A phenylalanine, the only aromatic residue in a patch of aliphatic and acidic side chains, marks the site where a nanobody is modelled against the ribonuclease VapC from Pseudomonadota. Every structure and every effect on binding described here comes from computer prediction, with no measurement behind it.

The target sequence: MIAADASSLSSFLAGEEGDDVEKLADALAQDLLRLPPVVVTEILTDPRIGKLAADRIGAIQLLDIEAGYWRRAGETRATLRRRGLKANVADALIAQSCIDHGVALITRDHDFRHFAKHCGLKLA

The starting nanobody, 116 residues long: EVQLVESGGGLVQAGGSLGLSCSASGLMSKINFMGWYRQAPGKQREFVARISRDGGTKYADTVKGRFTISRDNAKNTVYLQMNSLKPEDTAVYYCSSFFVTLYVYWGQGTLVTVSS

Co-folded model of the target and the binder:
Amino acid sequence: MIAADASSLSSFLAGEEGDDVEKLADALAQDLLRLPPVVVTEILTDPRIGKLAADRIGAIQLLDIEAGYWRRAGETRATLRRRGLKANVADALIAQSCIDHGVALITRDHDFRHFAKHCGLKLA
Amino acid sequence: EVQLVESGGGLVQAGGSLGLSCSASGLMSKINFMGWYRQAPGKQREFVARISRDGGTKYADTVKGRFTISRDNAKNTVYLQMNSLKPEDTAVYYCSSFFVTLYVYWGQGTLVTVSS
């Protein structure tokens, strides 16, 4: 299994290139892609997404929320905040989904590097 | 949706060459990538090569330098030239297309057998 955030998914949907888009293609081909639940909301927030893409996003399996997830996400975010590092709530929820399931995250958003360095997030 | 038809599979001796083609028909404007995957008996399907809309290519490490992916936009066809073939290249080769909408379409596969 492997996860992706909205930054890489949006780039794929736009037809952009990049190492993250290549990893997404591979994950789709192997049926290995799973989504943090927050990512579904972030992607579907775009009113221009189109019906086919929205339907596809809704069909991808989610990384289930496990007991204690919400508290752990808050603690993960606090770890970065104590270091003065950028850590918005949505990114912490995404990172925590990946950490809880032991899956790597495909992203082009460099802010996730802080979760990787300090919080046990694996970057793909 | 798109329909993909592979051709060119067959039996070839180790060290030999073989060219595969994949003809695409249908809704071509939404295709982001086209590529090749392969599956040997009892093994997982693995990536071989991919070509983007803009002509960028990517190869699995196991085939770099031996295989070349290319496309002919006028014919809506993607090719895989396989040189210096080895017995471990024996597999069913599948053409794939990746839509910008995150859908993936597959051909029926074509068998390549490399004898020693």

Residues are numbered sequentially along each chain, without an antibody numbering scheme. The phenylalanine is target Phe12, part of a mostly helical surface that includes Leu9, Leu13, Leu28 and Ile57 and the acidic Glu17, Glu22 and Asp26. Each step edits the best design so far and is compared with it.

The first step, p.Thr101Trp in CDR3, gives a poorer predicted binder. Tryptophan rests against target Leu52 and Ala53, just as threonine does, so the large ring finds no new partner. Binder Asn32 gains a hydrogen bond to the backbone of target Phe12, and the contacts do not explain the decline. Threonine stays.

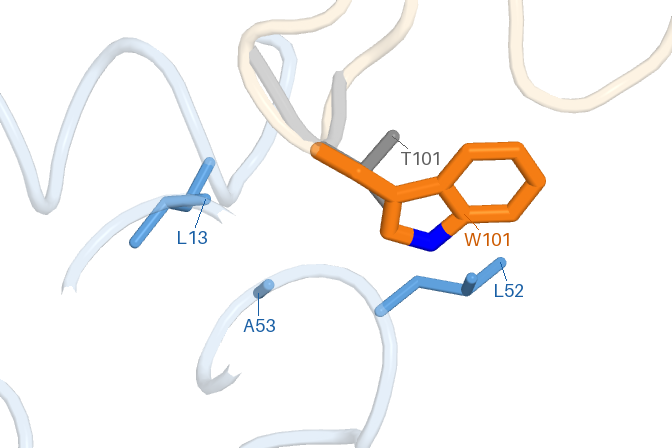
The p.Thr101Trp edit beside target Leu13, Leu52 and Ala53, with the old side chain gray, the new one orange and target residues blue. Throughout, dashed lines are the polar contacts of just the one model drawn; the text follows the consensus of the predictions, so the two can differ.

With p.Asn32Ala in CDR1, predicted affinity is essentially unchanged. Asparagine only brushes target Phe12 and Gly15, and alanine has no lasting contact with the target. The amide apparently contributes little, and the edit is not kept.

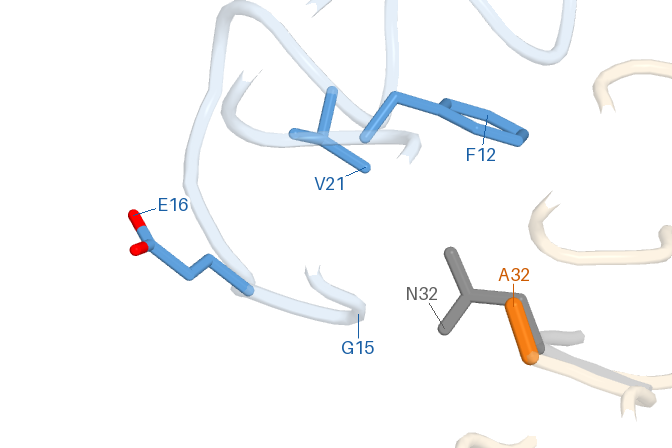
The p.Asn32Ala edit with target Phe12, Gly15, Glu16 and Val21.

The edit p.Phe99Leu, in CDR3, makes the modelled interaction stronger. Both side chains merely graze target Phe12, so direct contacts do not account for the gain, which may lie in how the loop itself is arranged. Leu99 is carried forward.

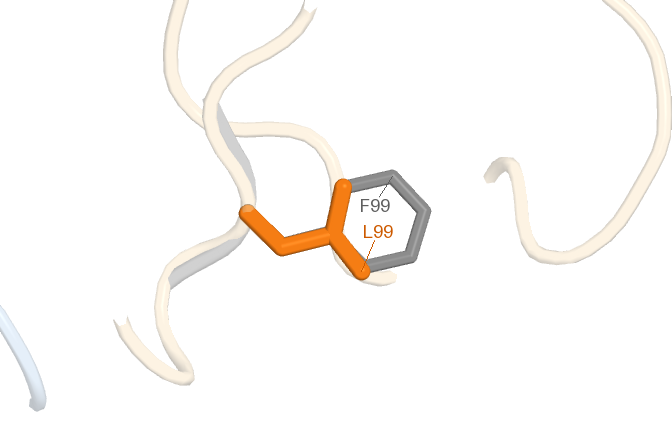
The p.Phe99Leu edit, with no target residue near enough to be drawn.

Next comes p.Leu102Gln, also in CDR3, and predicted affinity falls sharply. The binder's leucine nestles among target Leu9, Phe12, Leu13, Leu28 and Ile57, while its backbone forms a hydrogen bond with Arg56. With glutamine, the complex cannot be modelled reliably. A polar amide would give up its bonds to water and find little compensation in this hydrophobic pocket, which is the likely cause. Leucine stays.

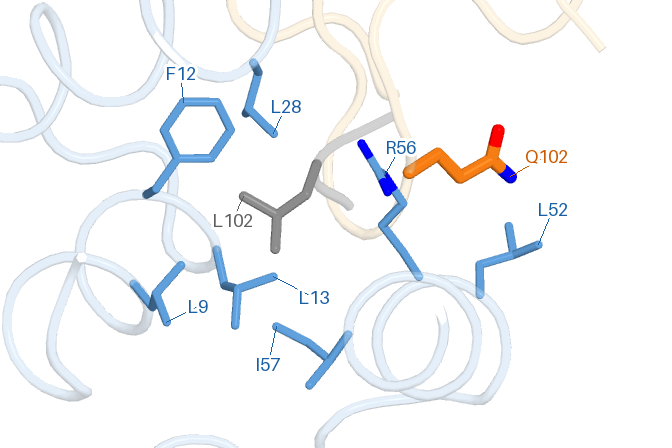
The p.Leu102Gln variant overlaid on the earlier design's pose, with target Leu9, Phe12, Leu13, Leu28, Leu52, Arg56 and Ile57.

Back in CDR1, p.Asn32Phe yields a better predicted binder. Where asparagine hardly reaches the target, the ring lies against Phe12, Gly15, Glu16, Glu17 and Val21. Since alanine makes no difference here, the benefit probably comes from covering this surface with a broad nonpolar group, more than from removing the amide. Phe32 joins Leu99 in the best design so far.

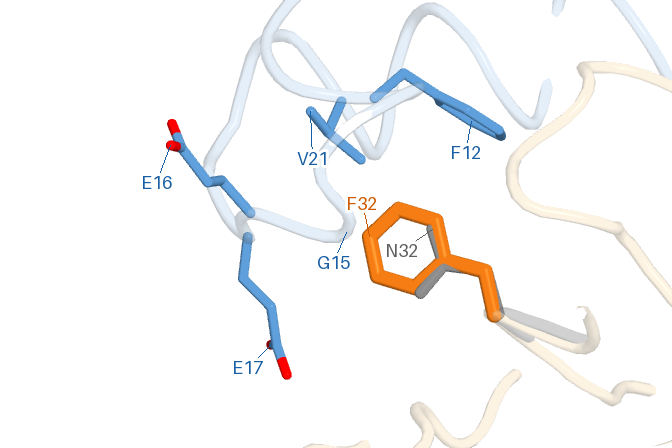
The p.Asn32Phe edit with target Phe12, Gly15, Glu16, Glu17 and Val21.

After p.Leu99Met in CDR3, the modelled interaction is about as strong as before. Methionine skims target Phe12 as leucine does, and neighbouring binder Val100 loses its contact with target Leu13. This peripheral position seems to accept either nonaromatic hydrophobic side chain, and leucine is retained.

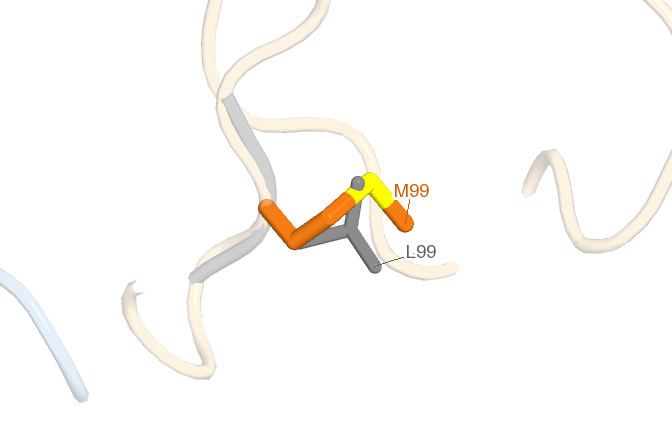
The p.Leu99Met edit, with no target residue within drawing range.

The following step combines p.Lys58Asn in CDR2 with p.Phe98Val in CDR3, and predicted affinity rises. Asn58 lies against target Glu22, as the lysine does. At position 98, phenylalanine covers target Ala25 and Ala29, whereas the smaller valine meets Phe12 and Leu28, at the rim of the pocket holding binder Leu102.

Other contacts shift too. Binder Tyr37, Arg50 and Asp54 gain packing with target Gln30, Asp26 and Glu17, respectively. Binder Arg45 loses its backbone hydrogen bond to Gln30, and Val100 and Thr101 lose contact with target Leu13 and Ala53. The nanobody may be settling slightly differently, but neither edit can be credited alone. Both are carried forward.

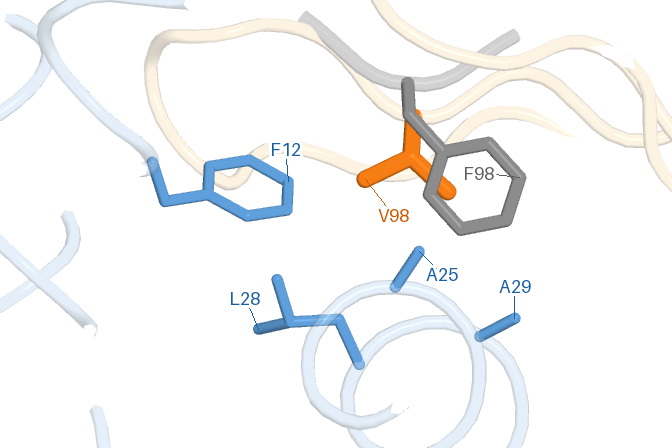
The p.Phe98Val edit with target Phe12, Ala25, Leu28 and Ala29.

Pairing p.Val98Trp with p.Leu102Met in CDR3 leaves predicted affinity about level. Tryptophan keeps valine's contacts with target Phe12 and Leu28, adds Ala25 and Ala29, and forms a hydrogen bond to the Ala25 backbone. Methionine occupies leucine's pocket and keeps the backbone hydrogen bond to target Arg56, though it no longer packs against that residue. Meanwhile, binder Arg50 loses its salt bridge to target Asp26 and gains a hydrogen bond to the Glu22 backbone. Gains and losses may cancel, and neither edit is adopted.

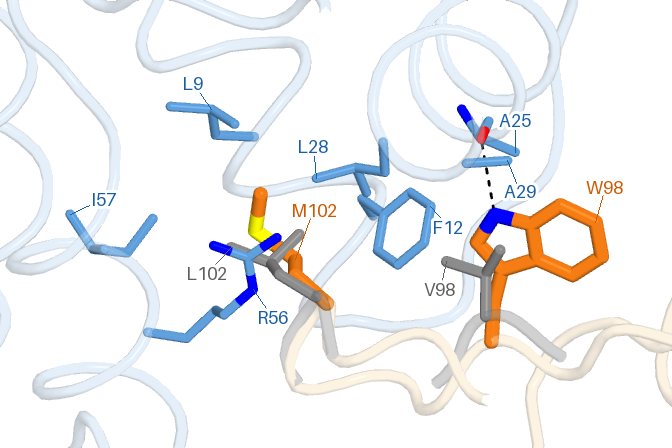
The p.Leu102Met and p.Val98Trp edits with target Leu9, Phe12, Ala25, Leu28, Ala29, Arg56 and Ile57.

With p.Val104Trp in CDR3, the modelled interaction gets much weaker. Both residues sit against target Leu28 and Ala29. Elsewhere, binder Thr101 regains target Ala53, but Phe33, Arg50 and Asp54 lose packing with target Phe12, Asp26 and Glu17, respectively. One plausible reading is that the indole is too bulky for this spot on the helix and disturbs the fit of the other loops. Valine stays.

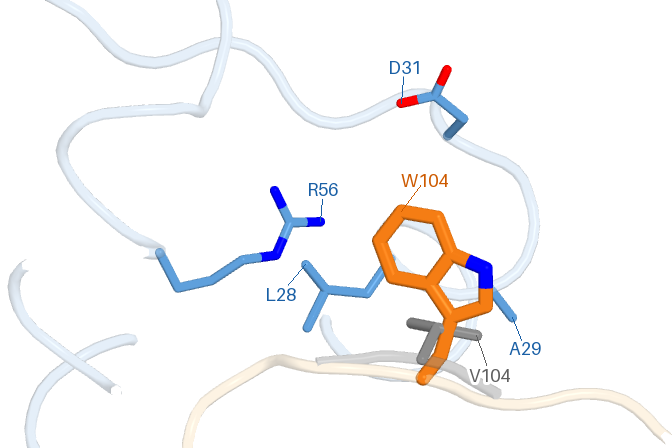
The p.Val104Trp edit with target Leu28, Ala29, Asp31 and Arg56.

Together, p.Arg50Gly in CDR2 and p.Leu99Ile in CDR3 make a far poorer predicted binder. Arginine stretches over target Glu22, Ala25 and Asp26 and forms salt bridges with both acids, while glycine holds on to none of them. Binder Phe33 also loses target Phe12, Val21 and Glu22. Isoleucine, like leucine, only grazes Phe12, so the missing arginine is the likelier cause, although this step does not isolate it. The pair is dropped.

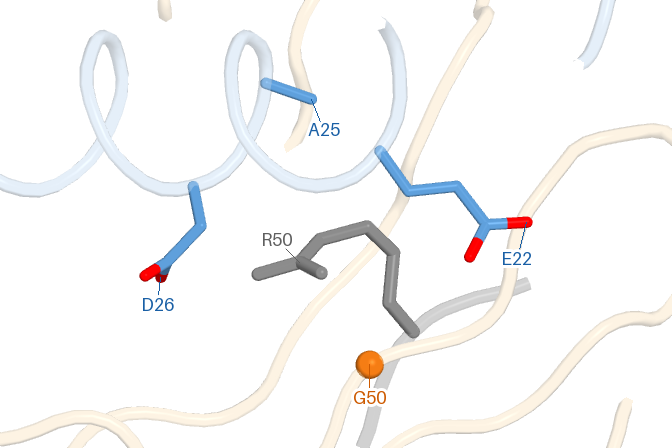
The p.Arg50Gly edit with target Glu22, Ala25 and Asp26.

When p.Leu102Phe accompanies p.Val104Trp in CDR3, predicted affinity drops steeply. Phe102 keeps all of leucine's partners and adds target Ala53, and Trp104 extends beyond Leu28 and Ala29 to Asp31 and Arg56. Binder Arg50 and Asp54 again lose packing with target Asp26 and Glu17. A wider reach clearly does not guarantee a better predicted fit. Because Trp104 alone brings a large loss, the effect of Phe102 remains uncertain. Neither edit is kept.

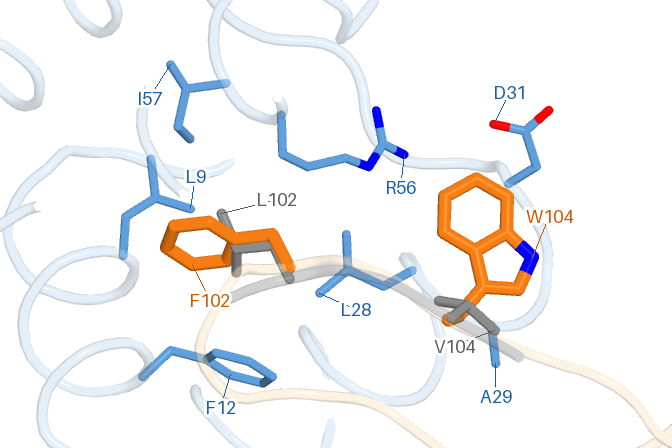
The p.Leu102Phe and p.Val104Trp edits with target Leu9, Phe12, Leu28, Ala29, Asp31, Arg56 and Ile57.

The CDR2 edits p.Arg50Lys and p.Arg53Phe greatly weaken the modelled interaction. Lysine keeps the salt bridge to target Asp26 but loses Glu22 and Ala25, and the binder's framework residue Tyr37 loses its hydrogen bond to Asp26. At position 53, a faint contact with target Glu17 disappears, along with a positive charge near that acid. Arginine's broad guanidinium group may span Glu22 and Asp26 in a way that lysine's amine cannot, but either edit could contribute. Both arginines stay.

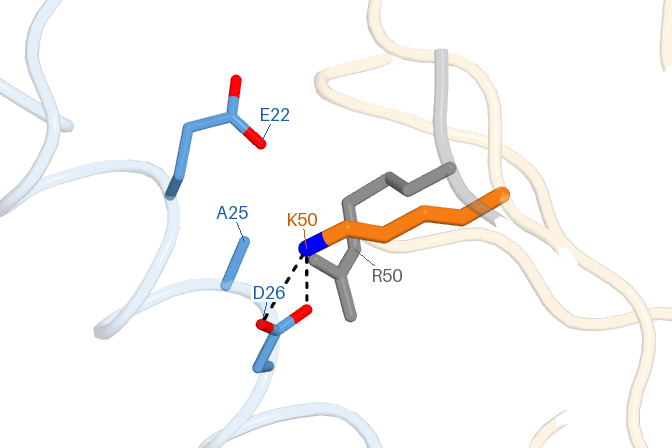
The p.Arg50Lys edit with target Glu22, Ala25 and Asp26.

Introducing p.Phe33Tyr in CDR1 with p.Thr101Pro in CDR3 produces a much poorer predicted binder. Tyrosine keeps phenylalanine's contacts with target Val21, Glu22 and Ala25 but loses Phe12. Proline leans on target Leu52 and Ala53, which threonine only skims in this design. Binder Arg50 loses packing with target Ala25 and Asp26, and Val98 loses Leu28. The added hydroxyl may fit badly, or proline may distort the backbone next to Leu102; the step cannot separate these explanations. Neither edit is retained.

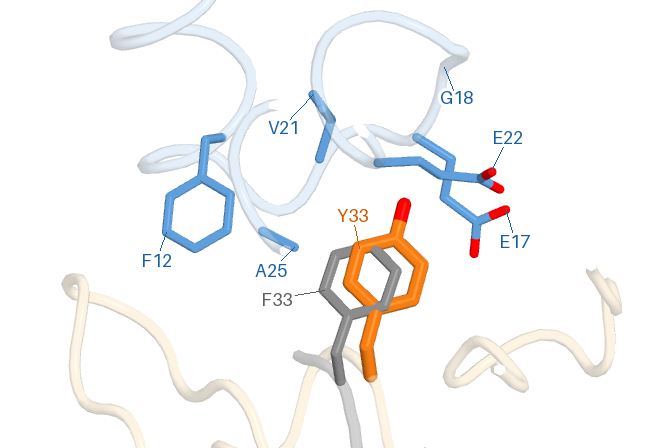
The p.Phe33Tyr edit with target Phe12, Glu17, Gly18, Val21, Glu22 and Ala25.

With p.Val100Tyr and p.Leu102Ile in CDR3, predicted affinity falls. Tyrosine settles against target Gly15, where valine only brushes Phe12, Leu13 and Gly15. Isoleucine keeps target Phe12, Leu28, Arg56 and Ile57, including the backbone hydrogen bond, but no longer reaches Leu9 or Leu13. Branching closer to the backbone may leave the pocket less well filled, though the tyrosine could share responsibility. The best design so far is unchanged.

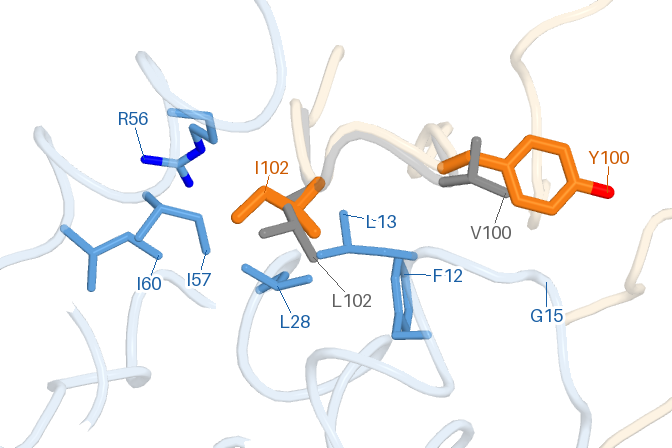
The p.Leu102Ile and p.Val100Tyr edits with target Phe12, Leu13, Gly15, Leu28, Arg56, Ile57 and Ile60.

On its own, p.Arg50Glu in CDR2 lowers predicted affinity severely, and no dependable binding arrangement emerges. A carboxylate replaces the positive group that pairs with target Glu22 and Asp26, presumably turning attraction into repulsion. This agrees with the losses seen for the variants carrying glycine or lysine here. Arginine stays.

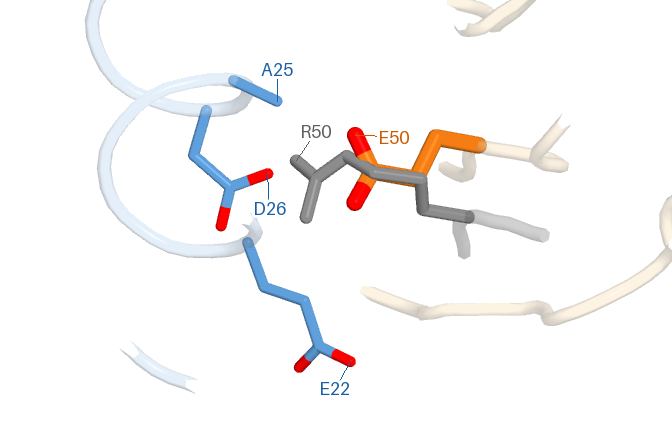
The p.Arg50Glu edit with target Glu22, Ala25 and Asp26.

The edit p.Tyr103Phe in CDR3 makes no appreciable difference to the modelled interaction. The ring still lies against target Leu52 and Arg56, while the hydrogen bond to the Leu52 backbone is lost. That bond apparently adds little, perhaps because water can satisfy the same groups. Tyrosine is retained.

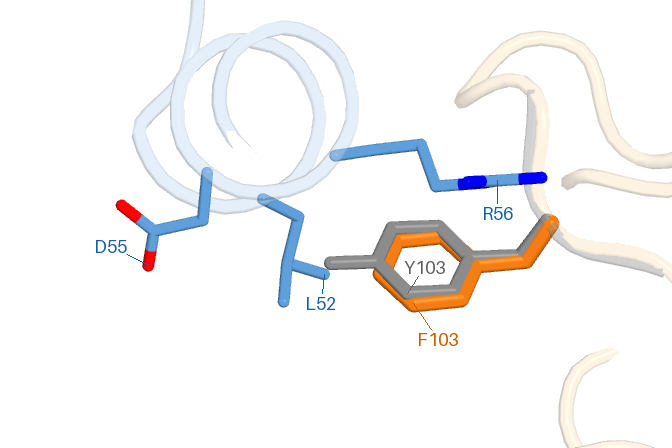
The p.Tyr103Phe edit with target Leu52, Asp55 and Arg56.

The best design overall carries p.Asn32Phe, p.Lys58Asn, p.Phe98Val and p.Phe99Leu. It is a far better predicted binder than the starting nanobody, and its interface is modelled with confidence.

Its sequence: EVQLVESGGGLVQAGGSLGLSCSASGLMSKIFFMGWYRQAPGKQREFVARISRDGGTNYADTVKGRFTISRDNAKNTVYLQMNSLKPEDTAVYYCSSVLVTLYVYWGQGTLVTVSS

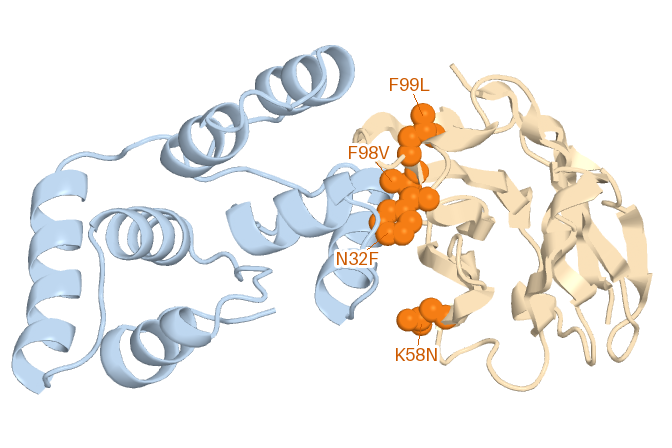
The whole final complex, with the target pale blue, the binder pale orange and the side chains that differ from the start as orange spheres.

For this target, the predictions favor a hydrophobic anchor beside a well-matched positive charge. Binder position 102 calls for leucine in the pocket formed by target Leu9, Phe12, Leu13, Leu28 and Ile57, with a backbone hydrogen bond to Arg56; methionine appears tolerable, at least alongside Trp98. Position 50 calls for arginine bridging target Glu22 and Asp26, with binder Tyr37 also bonding to Asp26. Phenylalanines at positions 32 and 33 cover target Phe12 and Val21, a compact valine suits position 104, and either tyrosine or phenylalanine serves at 103. Leucine or methionine is preferred at 99, and Val98 with Asn58 is favored as a pair.

The predictions argue against glutamine in the hydrophobic pocket, an acid at position 50, and tryptophan at 101 or 104. Glycine or lysine at 50, Tyr33, Pro101, Tyr100 and Ile102 also warrant caution, though each appears only in combination with another edit.